The target is the DNA replication initiation control protein YabA from Bacillus.

Target sequence: MTEQERVIKDVITFAERNEEERMFDNVKSYINKIKRQRDNLRIELKKYQSNEKIAELENEIERLRVSSVFILNEKERKEEIKFKKEHREKCDSGIYHFFEATDLGIAVDVKCRECGVDKDITDYSAW

Starting nanobody, numbered sequentially along the chain: QVQLQESGGGLVQPGGSLRLSCAASGSGFRLRMMGWYRQAPGKQREQVATIQDGYTPYYADSVKGRFTISRDNAKNTVYLQMNSLKPEDTAVYYCNALYRASDGPLRSSWGQGTQVTVSS

Computed backbone of the complex, before any changes:
Amino acid sequence: MTEQERVIKDVITFAERNEEERMFDNVKSYINKIKRQRDNLRIELKKYQSNEKIAELENEIERLRVSSVFILNEKERKEEIKFKKEHREKCDSGIYHFFEATDLGIAVDVKCRECGVDKDITDYSAW
Amino acid sequence: QVQLQESGGGLVQPGGSLRLSCAASGSGFRLRMMGWYRQAPGKQREQVATIQDGYTPYYADSVKGRFTISRDNAKNTVYLQMNSLKPEDTAVYYCNALYRASDGPLRSSWGQGTQVTVSS
């Protein structure tokens, strides 16, 4: 391998990593929005002294916390599983996930690591 | 930039039908999703229907069974066939498209809206 070929490979690897970092930054921004909503609800909770209202708000905070851990909704996960099954018979590799924030929601694509086929699995009904 | 032009709105009696059209124009773009939203006076904009290749179209519960979204890929045009129209369908209907140009980020565009009025 020539030095030129090594440099080109390093540039390609760096570019691929930067695209992943951008996608993770977009997901992190969405997660932080959910965490801020959770924190704001906790602040409002402290302003009330009703035990029943406190319990309702604590349940809502817990739902937001769980949502911030899961990036795919149920419909998107079903499409992810379907894509994996289709490629398990053809390809012997895992998949990449690509997330992209838009002004309407978070789009998600999956791509087979081996053959490069990709699919938009976004649930637009949740937008 | 993708530009969207809606047409086909108007005044119709309850039980009537209208067909909305939305043509996407521009250069060097690939449409990912197109859809229809609507906004009645004093209300928030709501999703009506969306269409993307390879998936069954989505419909809001309030229009399911009465409205049909379809797409002509050759013309980059989406249609909304609205049947059995009700007064509560009265709104400005907006076309939306999600697209990507070359290696750029996903972007969305909105049309200017077309008025649909259902009144006897």

All structures and outcomes described here are computed predictions, and none is an experimental measurement.

## Variant 1

Together, R32W, R100K, L106F and S108D seem to hurt predicted binding severely. In the parent (the best design so far), binder Arg32 and Arg100 form salt bridges to target carboxylates, Leu106 rests against target Glu100 and Thr102, and Ser108 hydrogen-bonds to target Asp103. The variant has no reliable pose. Removing a positive charge and adding a negative one may suit this acidic surface poorly, but no mutation can be singled out.

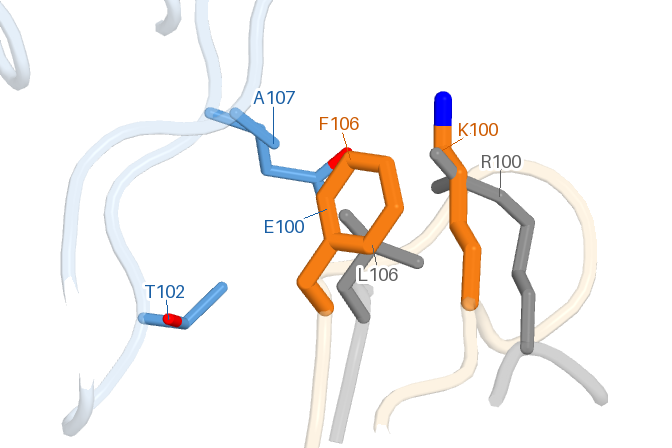
L106F and R100K on the parent's pose near target Glu100, Thr102 and Ala107, with old side chains gray, new ones orange and target residues blue. In every panel, a dashed line is a polar contact in that particular model; only those that persist from model to model count as bonds in the text.

## Variant 2

Once R32S is introduced, the predicted interaction weakens. Binder Arg32, in CDR1, pairs with target Asp109 and Asp120 and hydrogen-bonds to Tyr124. Serine is short and neutral, so it probably cannot replace these links, and the variant's placement becomes uncertain.

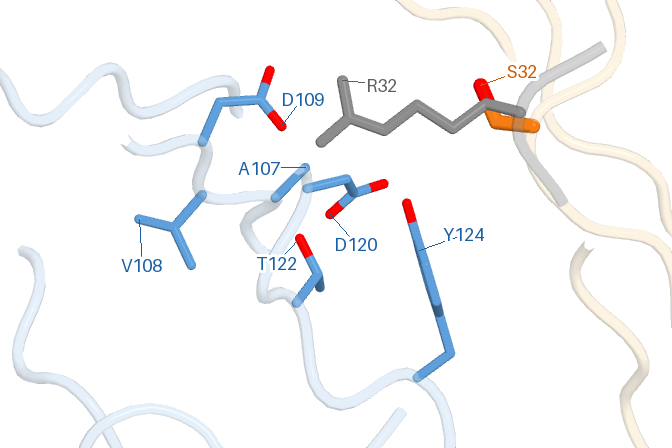
R32S beside target Asp109, Asp120 and Tyr124.

## Variant 3

With L106F alone, predicted engagement with the target fades. Binder Leu106, in CDR3, lies against target Glu100 and Thr102 while its backbone hydrogen-bonds to Glu100. No dependable pose emerges with phenylalanine, whose broad, rigid ring may fit poorly where the backbone approaches the target so closely.

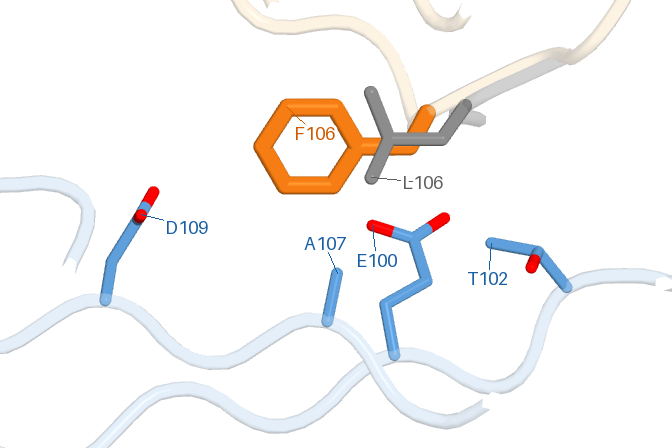
L106F beside target Glu100 and Thr102.

## Variant 4

Carrying Q52Y, N96E, L106Y and S108N, the binder is predicted to hold the target far more loosely. The mutations replace binder Gln52 and Ser108, hydrogen-bond partners of target Asp120 and Asp103, and put an acid at position 96, near target Leu104. Binder position 106 again receives a ring. Any of these could contribute, and the pose is too uncertain to separate them.

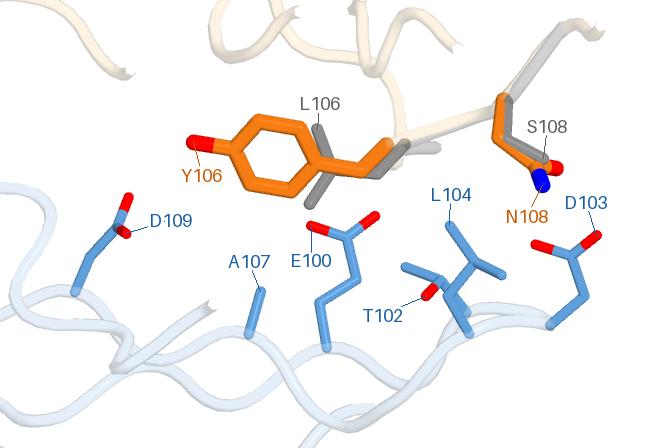
L106Y and S108N on the parent's pose near target Glu100, Thr102 and Asp103.

## Variant 5

For R32Y, M33R, Q52H and P105Y, the predicted binding outlook is negative. Binder Arg32, Met33 and Gln52 all meet target Tyr124 in the parent, whereas Pro105 only grazes target Glu100. The variant cannot be placed with confidence. An arginine at the neighboring position apparently does not make up for the combined disturbance.

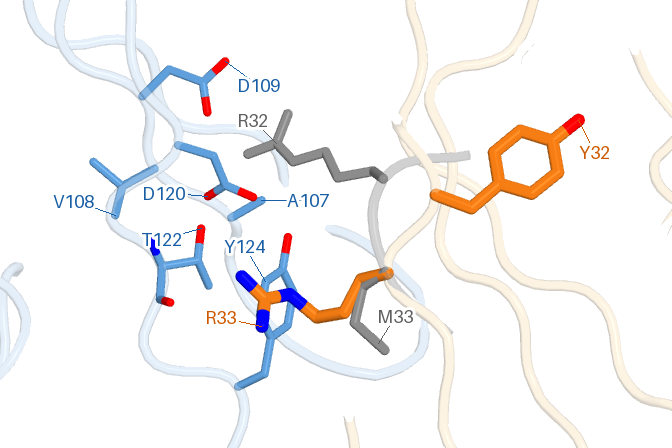
R32Y and M33R on the parent's pose near target Asp109, Asp120 and Tyr124.

## Variant 6

The computed effect of R32N on binding is unfavorable. Asparagine can donate hydrogen bonds, but it lacks the reach and charge that join binder Arg32 to target Asp109 and Asp120. The pose is again unresolved, suggesting that polarity alone is insufficient here.

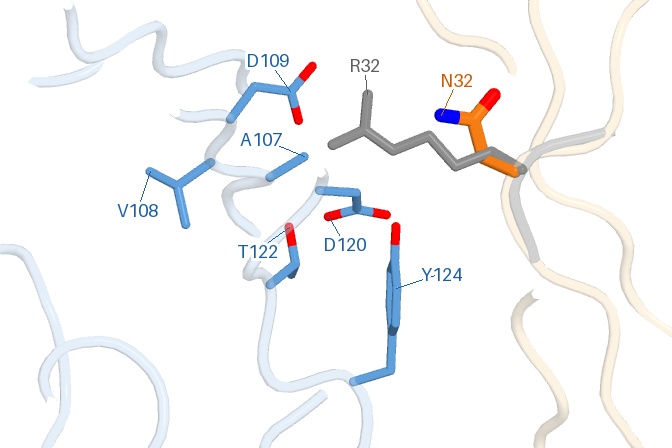
R32N on the parent's pose near target Asp109, Asp120 and Tyr124.

## Variant 7

P105F seems to do little to predicted binding. Binder Pro105 only brushes target Glu100, and phenylalanine finds no lasting partner. The backbone hydrogen bond from neighboring Leu106 to target Glu100 disappears without evident cost. The parent is retained.

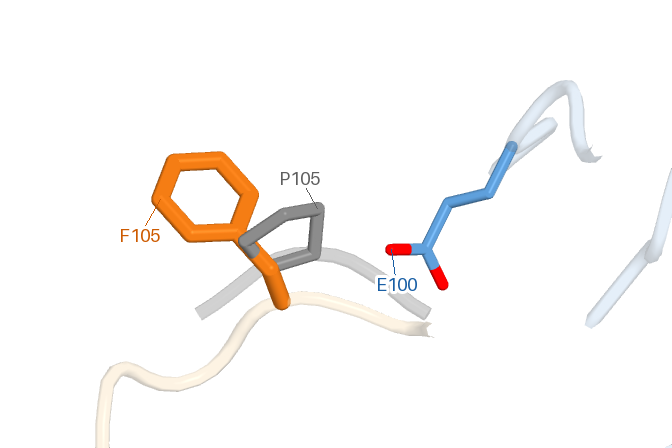
P105F near target Glu100.

## Variant 8

Once R32Y is introduced on its own, the modelled interaction weakens. Tyrosine offers bulk and a hydroxyl but cannot form salt bridges with target Asp109 and Asp120, and no convincing pose results. With serine, asparagine and tyrosine each falling short, the long, positive side chain of binder Arg32 appears to be what matters.

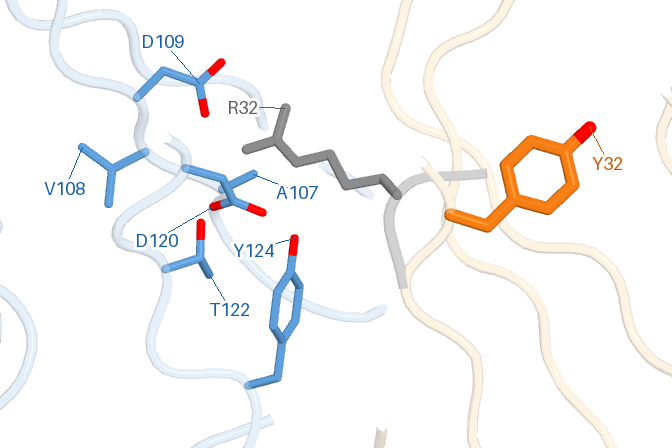
R32Y on the parent's pose near target Asp109, Asp120 and Tyr124.

## Variant 9

The Y55L variant's predicted engagement remains about steady. Binder Tyr55, in CDR2, leans on target Glu79 and hydrogen-bonds to the Asp120 backbone; leucine only skims Glu79 and Thr122. Meanwhile, binder Arg32 gains a hydrogen bond to target Thr122, which may offset the loss. The mutation is not kept.

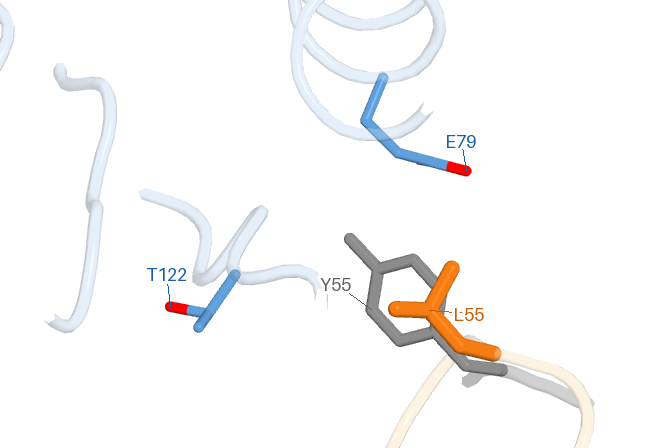
Y55L near target Glu79 and Thr122, with the parent laid onto the new pose.

## Variant 10

With M33R, Y55F, Y58N and N96H, the binder is expected to grip the target more loosely. Binder Met33 and Tyr58, which cover target Tyr124 and Ser125, become more polar, Tyr55 loses its hydroxyl, and the marginal Asn96 grows. Poorer packing is a plausible cause, but without a trustworthy pose it remains conjecture.

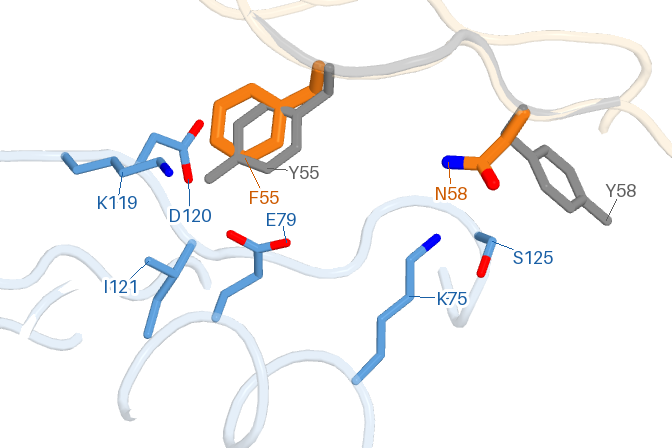
Y55F and Y58N on the parent's pose near target Glu79, Asp120 and Ser125.

## Variant 11

The predicted outlook for R32N, Y58E, R100Y and L106I is strongly negative. The binder gives up the arginines that pair with target Asp109, Asp120 and Glu100, and exchanges the ring against target Ser125 for an acid. No clear pose forms. Charge mismatch probably contributes, since R32N is already unfavorable alone; the part played by L106I cannot be judged.

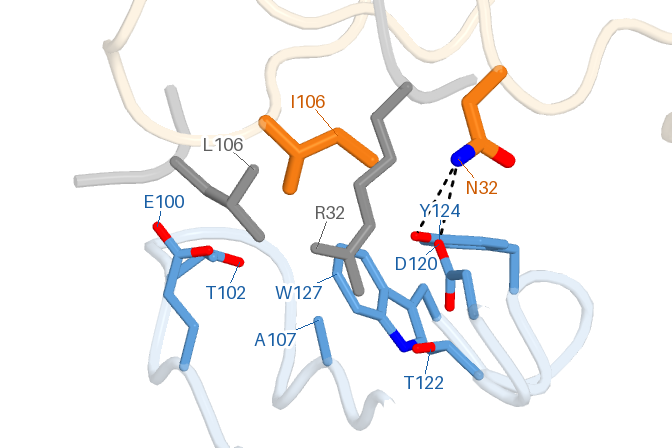
R32N and L106I near target Glu100, Thr102, Asp120 and Tyr124.

## Variant 12

The computed effect of L98F on binding is roughly neutral. Binder Leu98, in CDR3, contacts target Thr102, Tyr124 and Trp127. Phenylalanine keeps the aromatic partners and trades Thr102 for Leu104 as the pose shifts. Binder Gln52 gains hydrogen bonds to the target backbone, while Arg32 and Gln47 lose theirs to target Tyr124, and Tyr55 its bond to target Asp120. Gains and losses appear to cancel, and the parent stays.

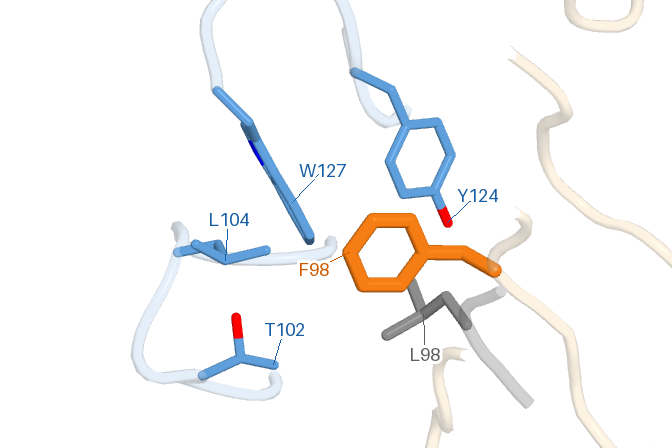
L98F among target Thr102, Leu104, Tyr124 and Trp127.

## Variant 13

Together, T50L, L98V, P105Y and L106I seem to help predicted binding greatly. Where binder Thr50 scarcely reaches target Tyr124, leucine packs against both Tyr124 and Ser125. The smaller Val98 lets go of target Thr102 but keeps Tyr124 and Trp127. Binder Ile106 preserves leucine's contacts, and Tyr105, like proline, only grazes target Glu100.

Elsewhere, binder Arg100 adds a salt bridge to target Asp109, and Ser108 settles against target Leu104. Fuller nonpolar cover around target Tyr124 and better charge pairing could explain the gain, though no mutation is isolated. All four pass into the new parent.

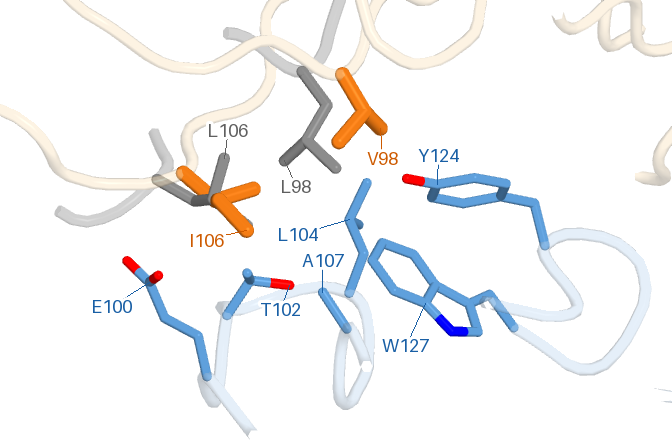
L106I and L98V near target Glu100, Thr102, Tyr124 and Trp127.

## Variant 14

Once M33T, L50S, Q52N and Y58G are introduced, the predicted interaction weakens sharply. Every mutation shortens a binder side chain around target Tyr124 and Ser125. Thr33 still meets Tyr124, but Ser50 hardly reaches either residue, Asn52 loses glutamine's contacts with Asp120 and Tyr124, and Gly58 leaves Ser125. Binder Tyr55, Val98 and Ser108 also lose packing, which suggests that hollowing out this region loosens the wider interface. The parent is unchanged.

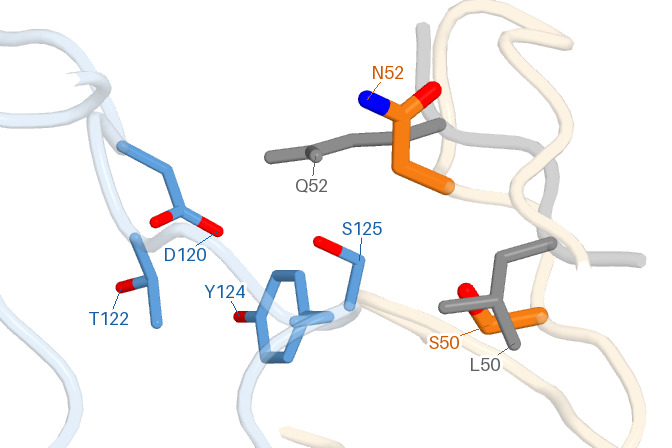
Q52N and L50S near target Asp120, Tyr124 and Ser125.

## Variant 15

With G54L, predicted engagement intensifies. Binder Gly54, in CDR2, has no stable contact, whereas leucine packs against target Glu79, Lys119 and Ile121. It probably fills unused space, meeting the isoleucine and the nonpolar stems of the charged side chains. The mutation is carried forward.

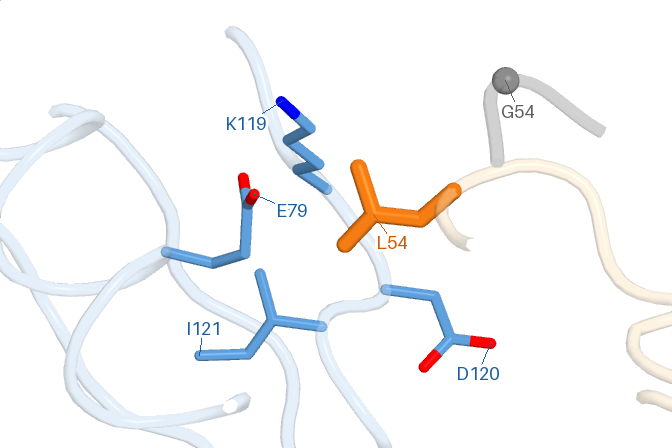
G54L beside target Glu79, Lys119 and Ile121.

## What the target favors

The best design combines T50L, G54L, L98V, P105Y and L106I. It is predicted to bind far better than the starting nanobody, with moderate confidence in the modelled interface.

Final sequence: QVQLQESGGGLVQPGGSLRLSCAASGSGFRLRMMGWYRQAPGKQREQVALIQDLYTPYYADSVKGRFTISRDNAKNTVYLQMNSLKPEDTAVYYCNAVYRASDGYIRSSWGQGTQVTVSS

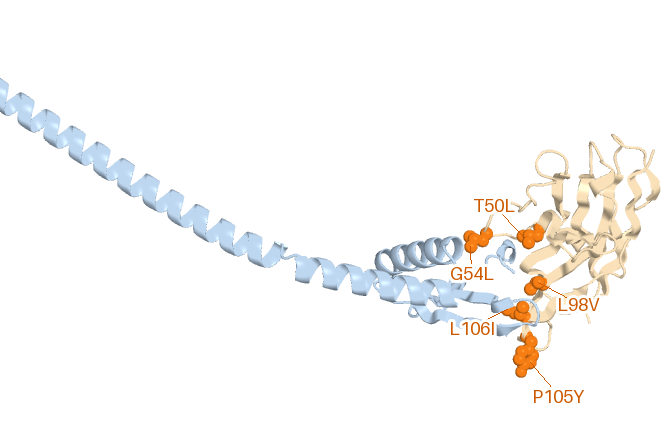
The final complex, with the target pale blue, the binder pale orange and mutated side chains as orange spheres.

The predictions favor long, positive side chains opposite the target's acids: binder Arg32 for Asp109 and Asp120, and binder Arg100 for Glu100 and Asp109. The evidence is strongest for Arg32, where every single substitution tried lowers predicted binding.

They also favor close packing around target Tyr124, Ser125 and Trp127, shared among binder Met33, Leu50, Gln52, Tyr58 and Val98, with Gln47 and Gln52 hydrogen-bonding to the target backbone. Leucine at binder position 54 extends the interface to target Ile121. An aliphatic residue suits position 106, while binder Ser108 hydrogen-bonds to target Asp103 and joins Trp110 against target Leu104. Binder positions 55, 98 and 105 tolerate some variation.

The changes to avoid, by these predictions, are a neutral residue at binder position 32, an aromatic ring at 106, and shortening several side chains around target Tyr124 at once. Added acids appear only in much poorer variants, though always alongside other mutations.